Researcher: The target is a TusA family sulfurtransferase from Thermoproteota: MSSDRYSPKVKLDVRGYVCPYPVLMTIKALEGLKPGEVLEVIFDNPPTCENLPPAVKREGHEVISLEDIEPGVWKAMVRKRRL

The starting design is an antibody Fv: VH: QVQLVQSGAEVKKPGSSVKVSCKASGGTFSKYAVGWVRQAPGQGLEWVGSVIPFIDMANYARKFQGRVTITADKSSNIAYMELTSLRFEDTAVYYCARGRRPIGTYIIARDLFPMDVWGQGTTVTVSS VL: QSALTQPPSASGSPGQSVTISCTGTYNDVGRFGYVSWYQQHAGKVPKLMIFEDSKRPSGVPDRFSGSKSGNTASLTVSGLQAEDEADYYCSSLIRGTMILVFGGGTKLTVL

Predicted complex (target, then binder):
Amino acid sequence: MSSDRYSPKVKLDVRGYVCPYPVLMTIKALEGLKPGEVLEVIFDNPPTCENLPPAVKREGHEVISLEDIEPGVWKAMVRKRRL
Amino acid sequence: QVQLVQSGAEVKKPGSSVKVSCKASGGTFSKYAVGWVRQAPGQGLEWVGSVIPFIDMANYARKFQGRVTITADKSSNIAYMELTSLRFEDTAVYYCARGRRPIGTYIIARDLFPMDVWGQGTTVTVSS
Amino acid sequence: QSALTQPPSASGSPGQSVTISCTGTYNDVGRFGYVSWYQQHAGKVPKLMIFEDSKRPSGVPDRFSGSKSGNTASLTVSGLQAEDEADYYCSSLIRGTMILVFGGGTKLTVL
């Protein structure tokens, strides 16, 4: 419901990848977005739940949500910084 | 139907360099991964490296680090592989290949590495 | 020296099944590997037969199947035909990297 309110500009599926590549690919995808655009990231590497939010915030971006979508699979919604 | 057409055979001396080109016709390289694979006479396939437009960087097999540069010219639909400090052991057929799926608004990272469309190969012979 | 080990050869009679193995040295193929299989006839360019461990590209017959158990991937060719005689290569990422590697190749002979 609330996750459906955001229409992502890009969807990135990095399932099967381990650290550091889910976070690296997320940051690279955000670099290609315009301010305020939203990235959807799907991953299945559990440490990425801990590592992705701080890395994204350190770059100035906003983590809109991070939720389980099925066992062992997560979805993050990230907004490109507006500056 | 996309085809990859590579530059012609090269004969090179040890210590020199070679630059092999790979042009897409009937389609494009734009937003696809491009890989380079070689095969020495009577030997198996060996990955040299790939360029992935999404990441804006090339990745190379460890044994080629420092000697290979892989680039793609988006405007001309040509990819290049340059190998320097050539040795006799670099004698091989060099293939370019394109990934299965273009980078778009839905990026599936696991689809970047399988190589679906292959060039005809370029024979590079290193001899004195 | 390859991180992926394949038997150098395999053989079968027409109509039978042959399985070609691809074993990583340590966790290369396991839960996090992306295994592809390529077919190469003599003098020809490689052809992608399997990607993502078990998926077939369009146009590849369903008698080619891929599977993975533990650190070993397998290509099974059922209903063996004369044209299946070729070299077969597995490939995968080295765990924790963006480095691709090929197995040494398996020469499949149809008896």
């Amino acid at each position: 419901m609330s996750s459906d309110r955001y229409s992502p500009k890009v969807k990135l599926d990095v399932r099967g990848y381990v650290c550091p590549y889910p976070v690296l690919m997320t940051i690279k995808a955000l670099e290609g977005l315009k301010p305020g655009e939203v990235l959807e990231v799907i991953f299945d590497n559990p440490p990425t739940c801990e590592n992705l939010p701080p890395a994204v915030k350190r770059e100035g971006h906003e983590v809109i949500s991070l939720e389980d979508i099925e066992p062992g699979v997560w979805k993050a919604m990230v907004r490109k910084r507006r500056l | 139907q996309v085809q990859l057409v590579q530059s012609g055979a090269e004969v090179k001396k040890p210590g020199s360099s070679v630059k092999v080109s790979c042009k897409a016709s009937g389609g494009t390289f734009s937003k696809y991964a491009v890989g380079w694979v070689r095969q020495a006479p009577g030997q198996g396939l060996e990955w040299v490296g790939s360029v992935i437009p999404f990441i804006d960087m090339a990745n190379y097999a460890r044994k080629f680090q420092g000697r290979v540069t892989i680039t793609a010219d988006k405007s001309s639909n040509i990819a290049y592989m340059e190998l320097t400090s050539l040795r006799f052991e670099d004698t091989a057929v060099y293939y370019c290949a394109r990934g299965r799926r273009p980078i778009g608004t839905y990026i599936i990272a696991r689809d970047l590495f399988p190589m679906d469309v292959w060039g005809q190969g370029t024979t590079v012979t290193v001899s004195s | 020296q390859s991180a992926l080990t394949q038997p150098p050869s395999a053989s079968g009679s027409p109509g039978q099944s042959v399985t070609i193995s691809c074993t990583g040295t340590y966790n290369d193929v396991g839960r996090f590997g992306y295994v592809s299989w390529y077919q190469q006839h003599a003098g020809k360019v490689p052809k992608l037969m399997i990607f993502e461990d078990s998926k077939r590209p369009s146009g590849v017959p369903d008698r080619f199947s891929g599977s993975k158990s533990g650190n070993t991937a397998s290509l099974t060719v059922s209903g063996l035909q004369a044209e299946d005689e070729a070299d077969y290569y597995c490939s995968s990422l080295i765990r924790g990297t963006m480095i691709l590697v090929f197995g040494g190749g398996t020469k499949l002979t149809v008896l």

How does it sit?

Modeller: The structures and binding effects are all computed, so they may be mistaken. Numbering runs sequentially along each chain, and residues without VH or VL are the target's. CDR-H3 runs along a target strand, with VH Thr105, Ile107 and Ala109 making backbone hydrogen bonds to Lys11 and Asp13. VH Arg110 forms a salt bridge with Asp13 but lies near the like-charged Arg15. VH Phe54 and Ile55 in CDR-H2 and VL Met98 in CDR-L3 cover a helix bearing Tyr21, Met25, Lys28 and Ala29.

Researcher: VH Ile55 rests against Lys28, and VL Thr97 grazes Tyr21. What is the expected effect of VH Ile55Thr with VL Thr97Val?

Modeller: They are expected to enhance binding, and this becomes the working design. Both new residues keep the old contacts, while VH Ile108 now meets Asp13. CDR-H3 may settle more closely, but neither edit can be credited alone.

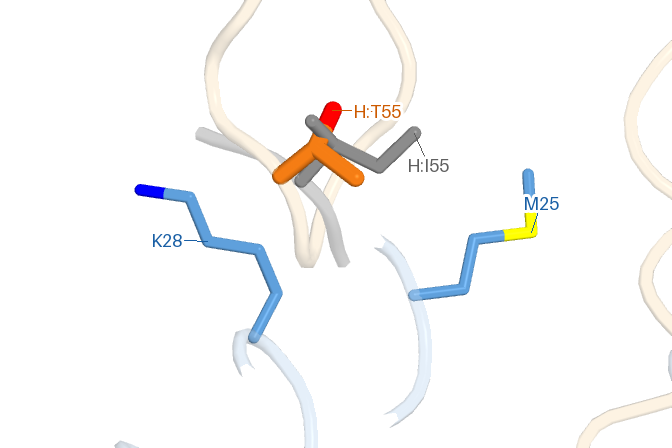
VH Ile55Thr near Met25 and Lys28, with old side chains gray, new ones orange and target residues blue. The close-ups each come from a single predicted structure, whose polar contacts are dashed; the text follows the consensus of the predictions, so the two can differ.

Researcher: Is VH Ile108Ser with VL Tyr34Ser and Val97Thr a gain or a loss? VH Ile108 lies against Asp13, VL Tyr34 has no lasting contact, and VL Val97 brushes Tyr21.

Modeller: Seemingly a loss, in the prediction. VH Ser108 only skims Asp13, and VL Thr97 skims Tyr17 and Tyr21. VH Tyr106 gains a hydrogen bond to Asp13, but VH Ala109 leaves Met25. The smaller serine may support the loop less well.

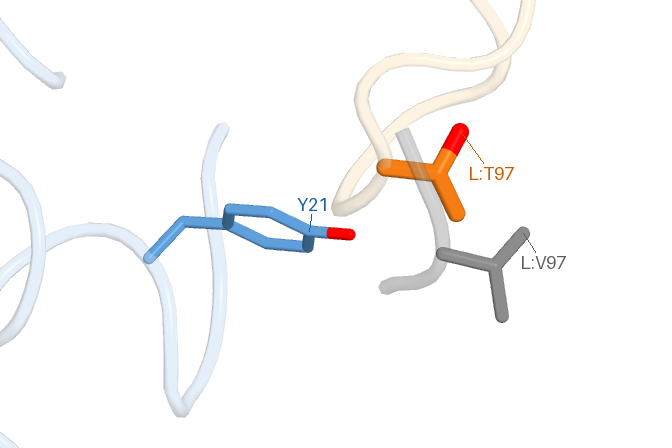
VL Val97Thr beside Tyr21.

Researcher: VH Thr105 bonds to the Lys11 backbone. What's the outcome of VH Thr105Glu with VH Ile108Asn and VL Val97Thr, at those same Asp13 and Tyr21 contacts?

Modeller: A large predicted reduction, with no reliable placement on the target and so no contacts to read. Losing VH Ile108 again is one possible cause.

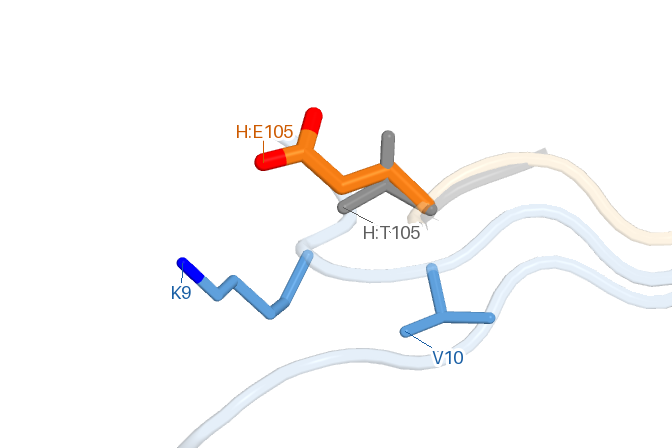
VH Thr105Glu near Lys9 and Val10.

Researcher: VH Gly104 grazes Val10, and VL Gly96 grazes Val18 and Tyr21. VH Ala109 bonds to Asp13 and Tyr17 and touches Val14 and Met25. Say what VH Gly104Lys, VH Ala109Val and VL Gly96Ser do to the interaction.

Modeller: They loosen it greatly in the model, which finds no convincing pose. The glycines may permit turns that other residues resist, or valine's branch may crowd the paired backbones.

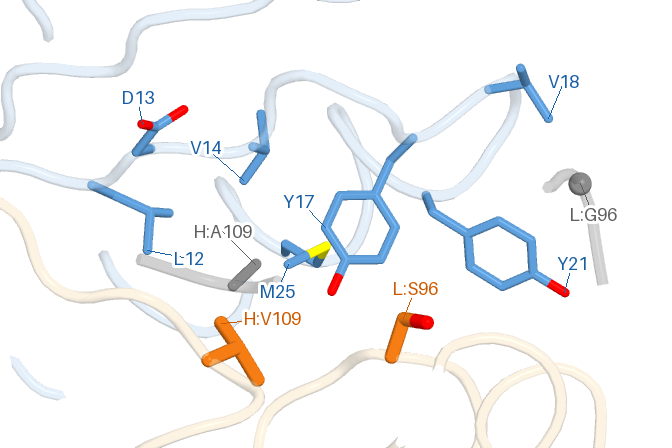
VH Ala109Val and VL Gly96Ser among Leu12, Asp13, Val14, Tyr17, Val18, Tyr21 and Met25.

Researcher: Do VL Arg95Lys and Val97Phe reduce affinity? The arginine leans on Val18, and the valine is just within reach of Tyr21.

Modeller: Yes, predicted affinity falls steeply, and the pose is uncertain. Lysine keeps the charge but changes the shape, and a phenyl ring may be too bulky here. The old contacts don't settle which matters.

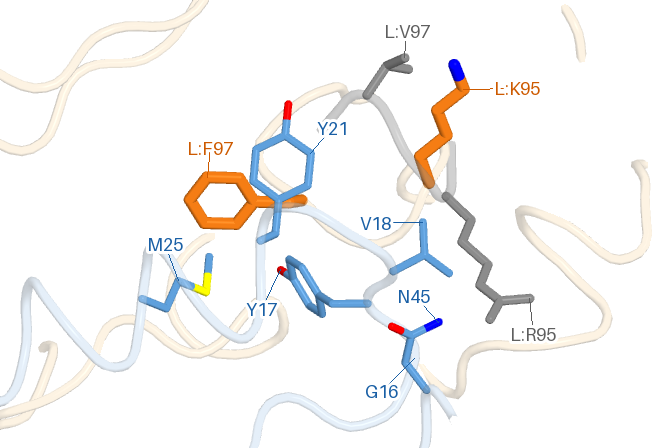
VL Arg95Lys and Val97Phe, laid onto the earlier pose near Tyr17, Val18 and Tyr21.

Researcher: What's the likely effect of VH Thr55Trp, Ile108Asn and Arg110Lys? The threonine touches Lys28, and the other two engage Asp13.

Modeller: Likely a loss in predicted binding. VH Trp55 reaches Leu12, Met25 and Lys28, but VH Phe54 loses Met25. VH Asn108 still meets Asp13, while VH Lys110 holds no stable contact. Tryptophan may simply displace its neighbour, and lysine does not reproduce arginine's bridge.

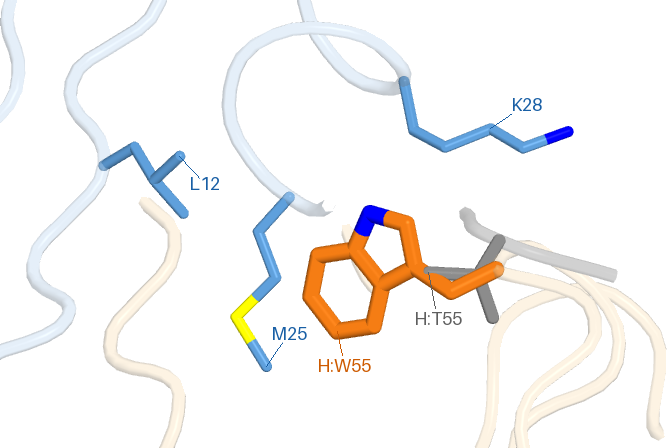
VH Thr55Trp beside Leu12, Met25 and Lys28.

Researcher: VH Ala109 sits by Asp13, Val14, Tyr17 and Met25, VL Arg31 has no regular partner, and VL Val97 grazes Tyr21. What should I expect from VH Ala109Met with VL Arg31Gly and Val97Glu?

Modeller: Enhanced binding is expected, and all three enter the working design. VH Met109 keeps the Asp13 backbone bond and nestles against Leu12, Tyr17 and Met25, though the Tyr17 bond and Val14 contact go. VL Glu97 brushes Tyr17, VL Phe32 gains Tyr17, and VH Phe54 loses Met25. Flexible methionine plausibly fills the hydrophobic space between strand and helix, though the VL edits may contribute.

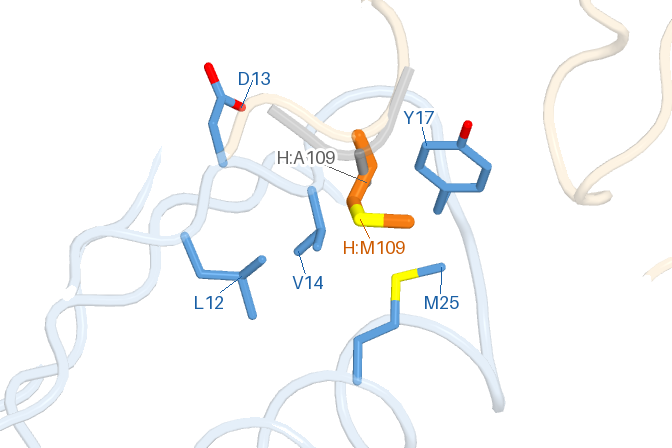
VH Ala109Met among Leu12, Asp13, Val14, Tyr17 and Met25.

Researcher: Gain or loss for VH Thr105Asp, Ile108Ser and Pro114Gly? The first bonds to Lys11, the second touches Asp13, and the proline makes no steady contact.

Modeller: A loss, as modelled. VH Ser108 hydrogen-bonds to Asp13, but VH Asp105 only grazes Lys11. VH Met57 gains Met25, VL Gly96 bonds to Val18, and VL Met98 trades Tyr21 for Gly16. VH Met109 loses Leu12, and VL Phe32 loses Tyr17. The new polar contacts apparently do not repay the lost packing.

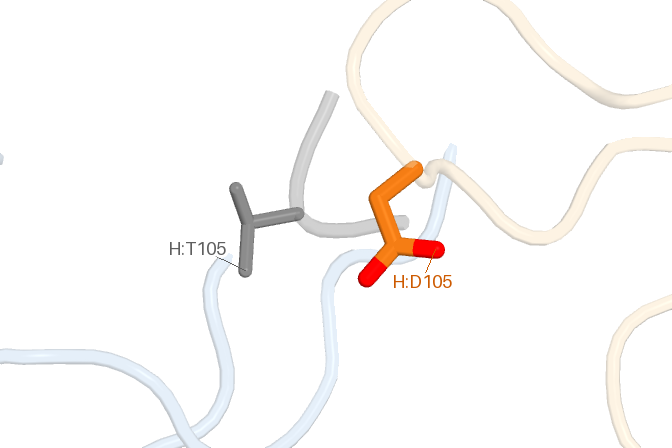
VH Thr105Asp, with the old binder laid onto the new pose and no target residue close enough to draw.

Researcher: VH Ile107 touches Val10 and Leu12 and bonds to the Lys11 and Asp13 backbones, while VH Arg110 bridges to Asp13. What comes of VH Ile107Arg with Arg110Tyr?

Modeller: A severe predicted reduction, without a trustworthy pose. Arginine would put a charge against hydrophobic side chains, a likely mismatch, and tyrosine cannot form the salt bridge.

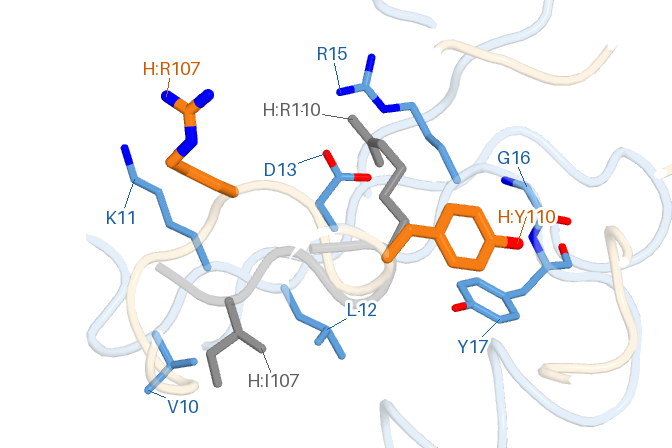
VH Ile107Arg and Arg110Tyr, laid onto the earlier pose near Val10, Leu12, Asp13 and Arg15.

Researcher: Say what VH Thr55Ile, Thr105Asp and Ile108Ser do. The old residues meet Lys28, Lys11 and Asp13, respectively.

Modeller: They loosen the modelled interaction greatly. VH Ile55 shifts to Ala29, VH Asp105 keeps the backbone bond, and VH Ser108 hardly reaches Asp13. VH Met109 again loses Leu12, and VL Met98 loses Tyr21, suggesting a poorer fit across the hydrophobic surface.

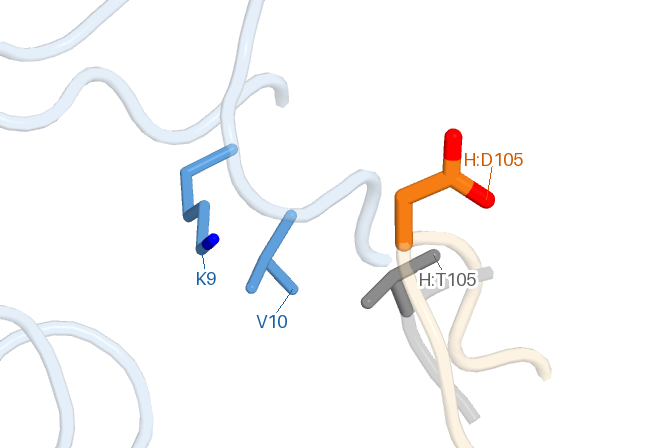
VH Thr105Asp near Lys9 and Val10.

Researcher: Do VH Ile107Pro, VH Phe113Leu and VL Gly96Asn reduce affinity? The isoleucine pairs with the strand, the phenylalanine skims Tyr17, and the glycine now bonds to the Gly16 backbone.

Modeller: Yes, sharply in the prediction, which yields no dependable pose. Proline lacks a backbone NH and would probably break the strand pairing. Asparagine may also crowd Gly16.

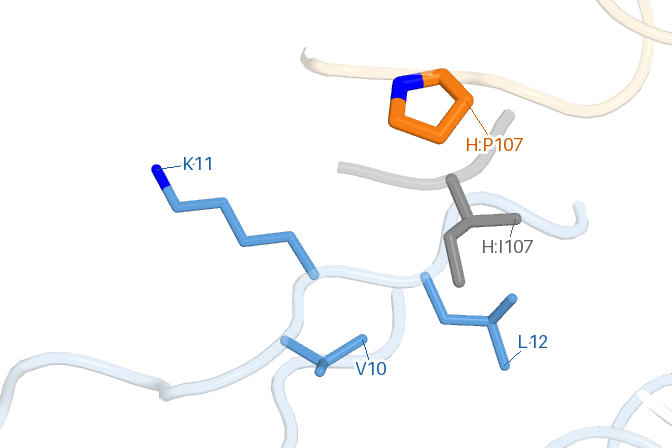
VH Ile107Pro, laid onto the earlier pose beside Val10, Lys11 and Leu12.

Researcher: VH Phe54 covers Leu12 and Ala29, VH Thr105 bonds to Lys11, and VH Arg110 pairs with Asp13. What's the likely effect of VH Phe54Ala, Thr105Val and Arg110Pro?

Modeller: Likely a heavy loss in computed binding, with the placement unresolved. Alanine gives up the ring's hydrophobic cover, and proline could distort the loop just beyond the paired segment.

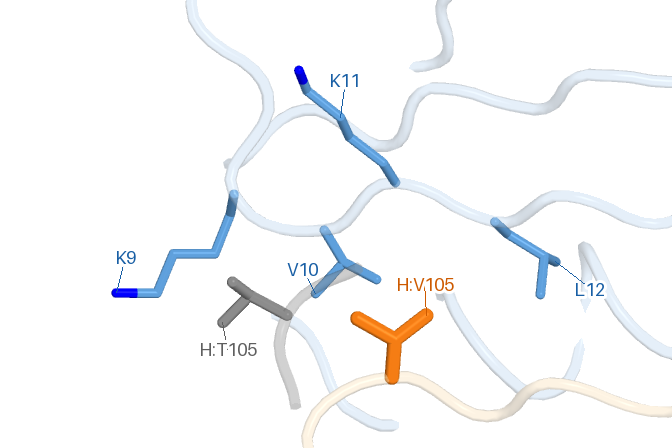
VH Thr105Val, laid onto the earlier pose near Lys9, Val10, Lys11 and Leu12.

Researcher: What is expected of VH Thr55Ile, Thr105Asp and Asp111Ser? The threonines meet Lys28 and Lys11, and the aspartate has no consistent contact.

Modeller: They are expected to enhance binding and are carried forward. VH Ile55 spans Met25, Lys28 and Ala29, and VH Asp105 keeps its backbone bond. VH Ser111 stays clear of the target, and VH Arg110 loses its salt bridge, so that bridge seems dispensable. The first two edits fared badly alongside VH Ile108Ser, so keeping that isoleucine, removing the charge at VH 111, or both may make the difference.

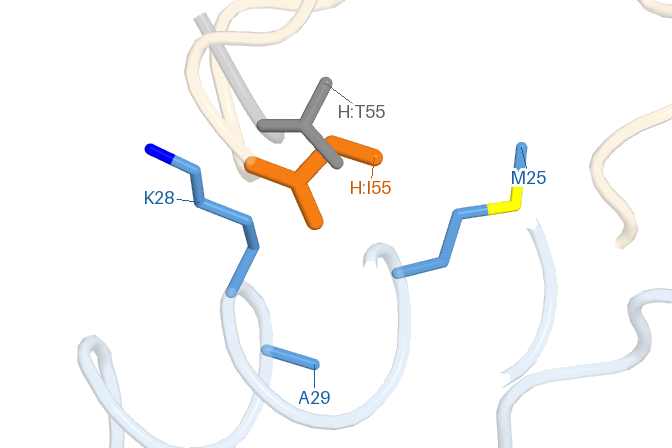
VH Thr55Ile against Met25, Lys28 and Ala29.

Researcher: VH Asp56 grazes Lys28, VL Phe32 now lacks a steady contact, and VL Met98 lies on Tyr17, Tyr21 and Met25. Are VH Asp56Asn, VL Phe32Gly and VL Met98Leu a gain or a loss?

Modeller: Seemingly a large loss in predicted binding. VH Asn56 leaves Lys28, VL Leu98 keeps methionine's partners, and VL Arg95 gains Gly16. These contacts explain little, though lost attraction to Lys28 or a floppier CDR-L1 could contribute.

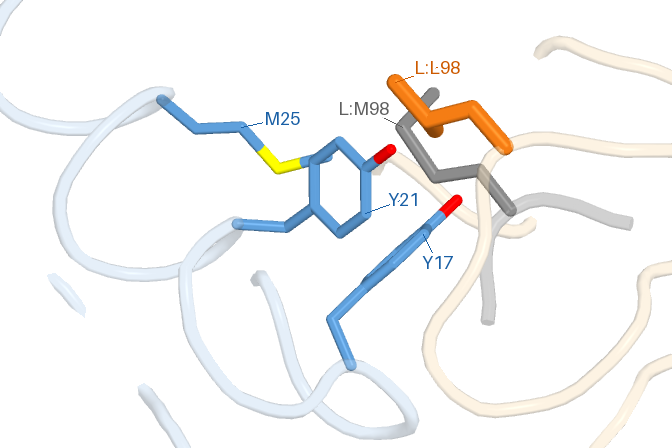
VL Met98Leu beside Tyr17, Tyr21 and Met25.

Researcher: What's the outcome of VH Phe54Met, Ile107Tyr and Ile108His? The phenylalanine touches Ala29, and the isoleucines line the strand from Lys11 to Asp13.

Modeller: A large predicted reduction, and no credible pose. Rings in place of both isoleucines may be too bulky to let the backbones pair.

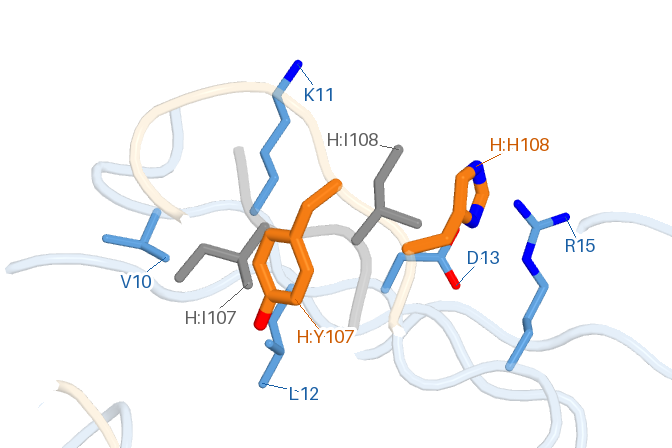
VH Ile107Tyr and Ile108His, laid onto the earlier pose near Lys11, Leu12 and Asp13.

Researcher: Say what VH Asp105Thr with Ile107Ala does. Both old residues bond to the strand's backbone, and the isoleucine also rests on Leu12.

Modeller: The predicted interaction loosens drastically, leaving no clear pose. Threonine served at VH 105 in earlier working designs, so suspicion falls on alanine, which is probably too small to cover Leu12.

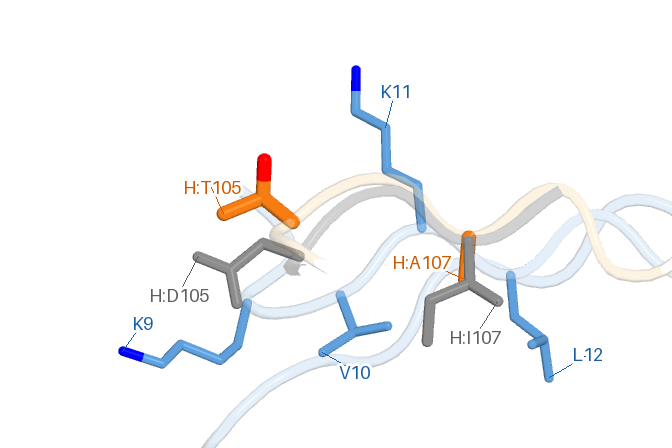
VH Asp105Thr and Ile107Ala near Lys9, Val10, Lys11 and Leu12.

Researcher: Which design is best overall?

Modeller: The one carrying VH Thr105Asp, Ala109Met and Asp111Ser with VL Arg31Gly and Thr97Glu, with isoleucine back at VH 55. It is predicted to bind far better than the start, with a confident interface: VH: QVQLVQSGAEVKKPGSSVKVSCKASGGTFSKYAVGWVRQAPGQGLEWVGSVIPFIDMANYARKFQGRVTITADKSSNIAYMELTSLRFEDTAVYYCARGRRPIGDYIIMRSLFPMDVWGQGTTVTVSS VL: QSALTQPPSASGSPGQSVTISCTGTYNDVGGFGYVSWYQQHAGKVPKLMIFEDSKRPSGVPDRFSGSKSGNTASLTVSGLQAEDEADYYCSSLIRGEMILVFGGGTKLTVL

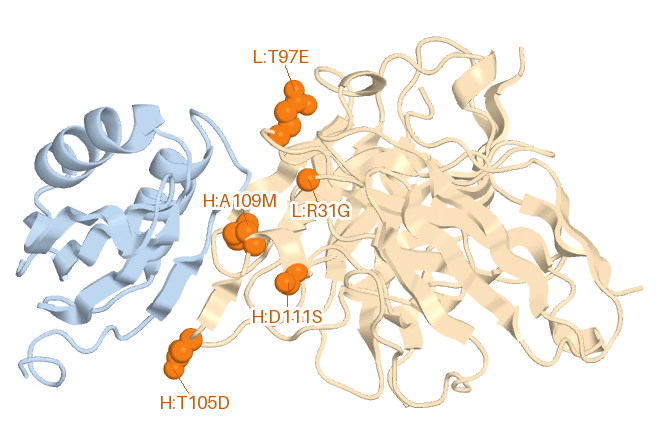
The final complex, target pale blue and binder pale orange, with side chains that differ from the start as orange spheres.

Researcher: What does this target want from a binder?

Modeller: The predictions favor backbone pairing with Lys11 and Asp13 through VH 105, 107 and 109, backed by hydrophobic side chains. That means isoleucine at VH 107 against Leu12, isoleucine at VH 108, and methionine at VH 109 reaching Leu12, Tyr17 and Met25. Threonine or aspartate serves at VH 105.

On the helix they favor nonpolar cover from VH Phe54, Ile55 and Met57 and VL Met98, with VH Asn59 hydrogen-bonding to Tyr21. Glycine suits VL 96, against the Gly16 backbone.

They disfavor a charge, a ring, proline or alanine at VH 107, polar residues at VH 108, and replacing VH Phe54, VH Arg110 or VL Gly96, even though the arginine's salt bridge appears optional. Every variant combines edits, so these preferences remain inferences.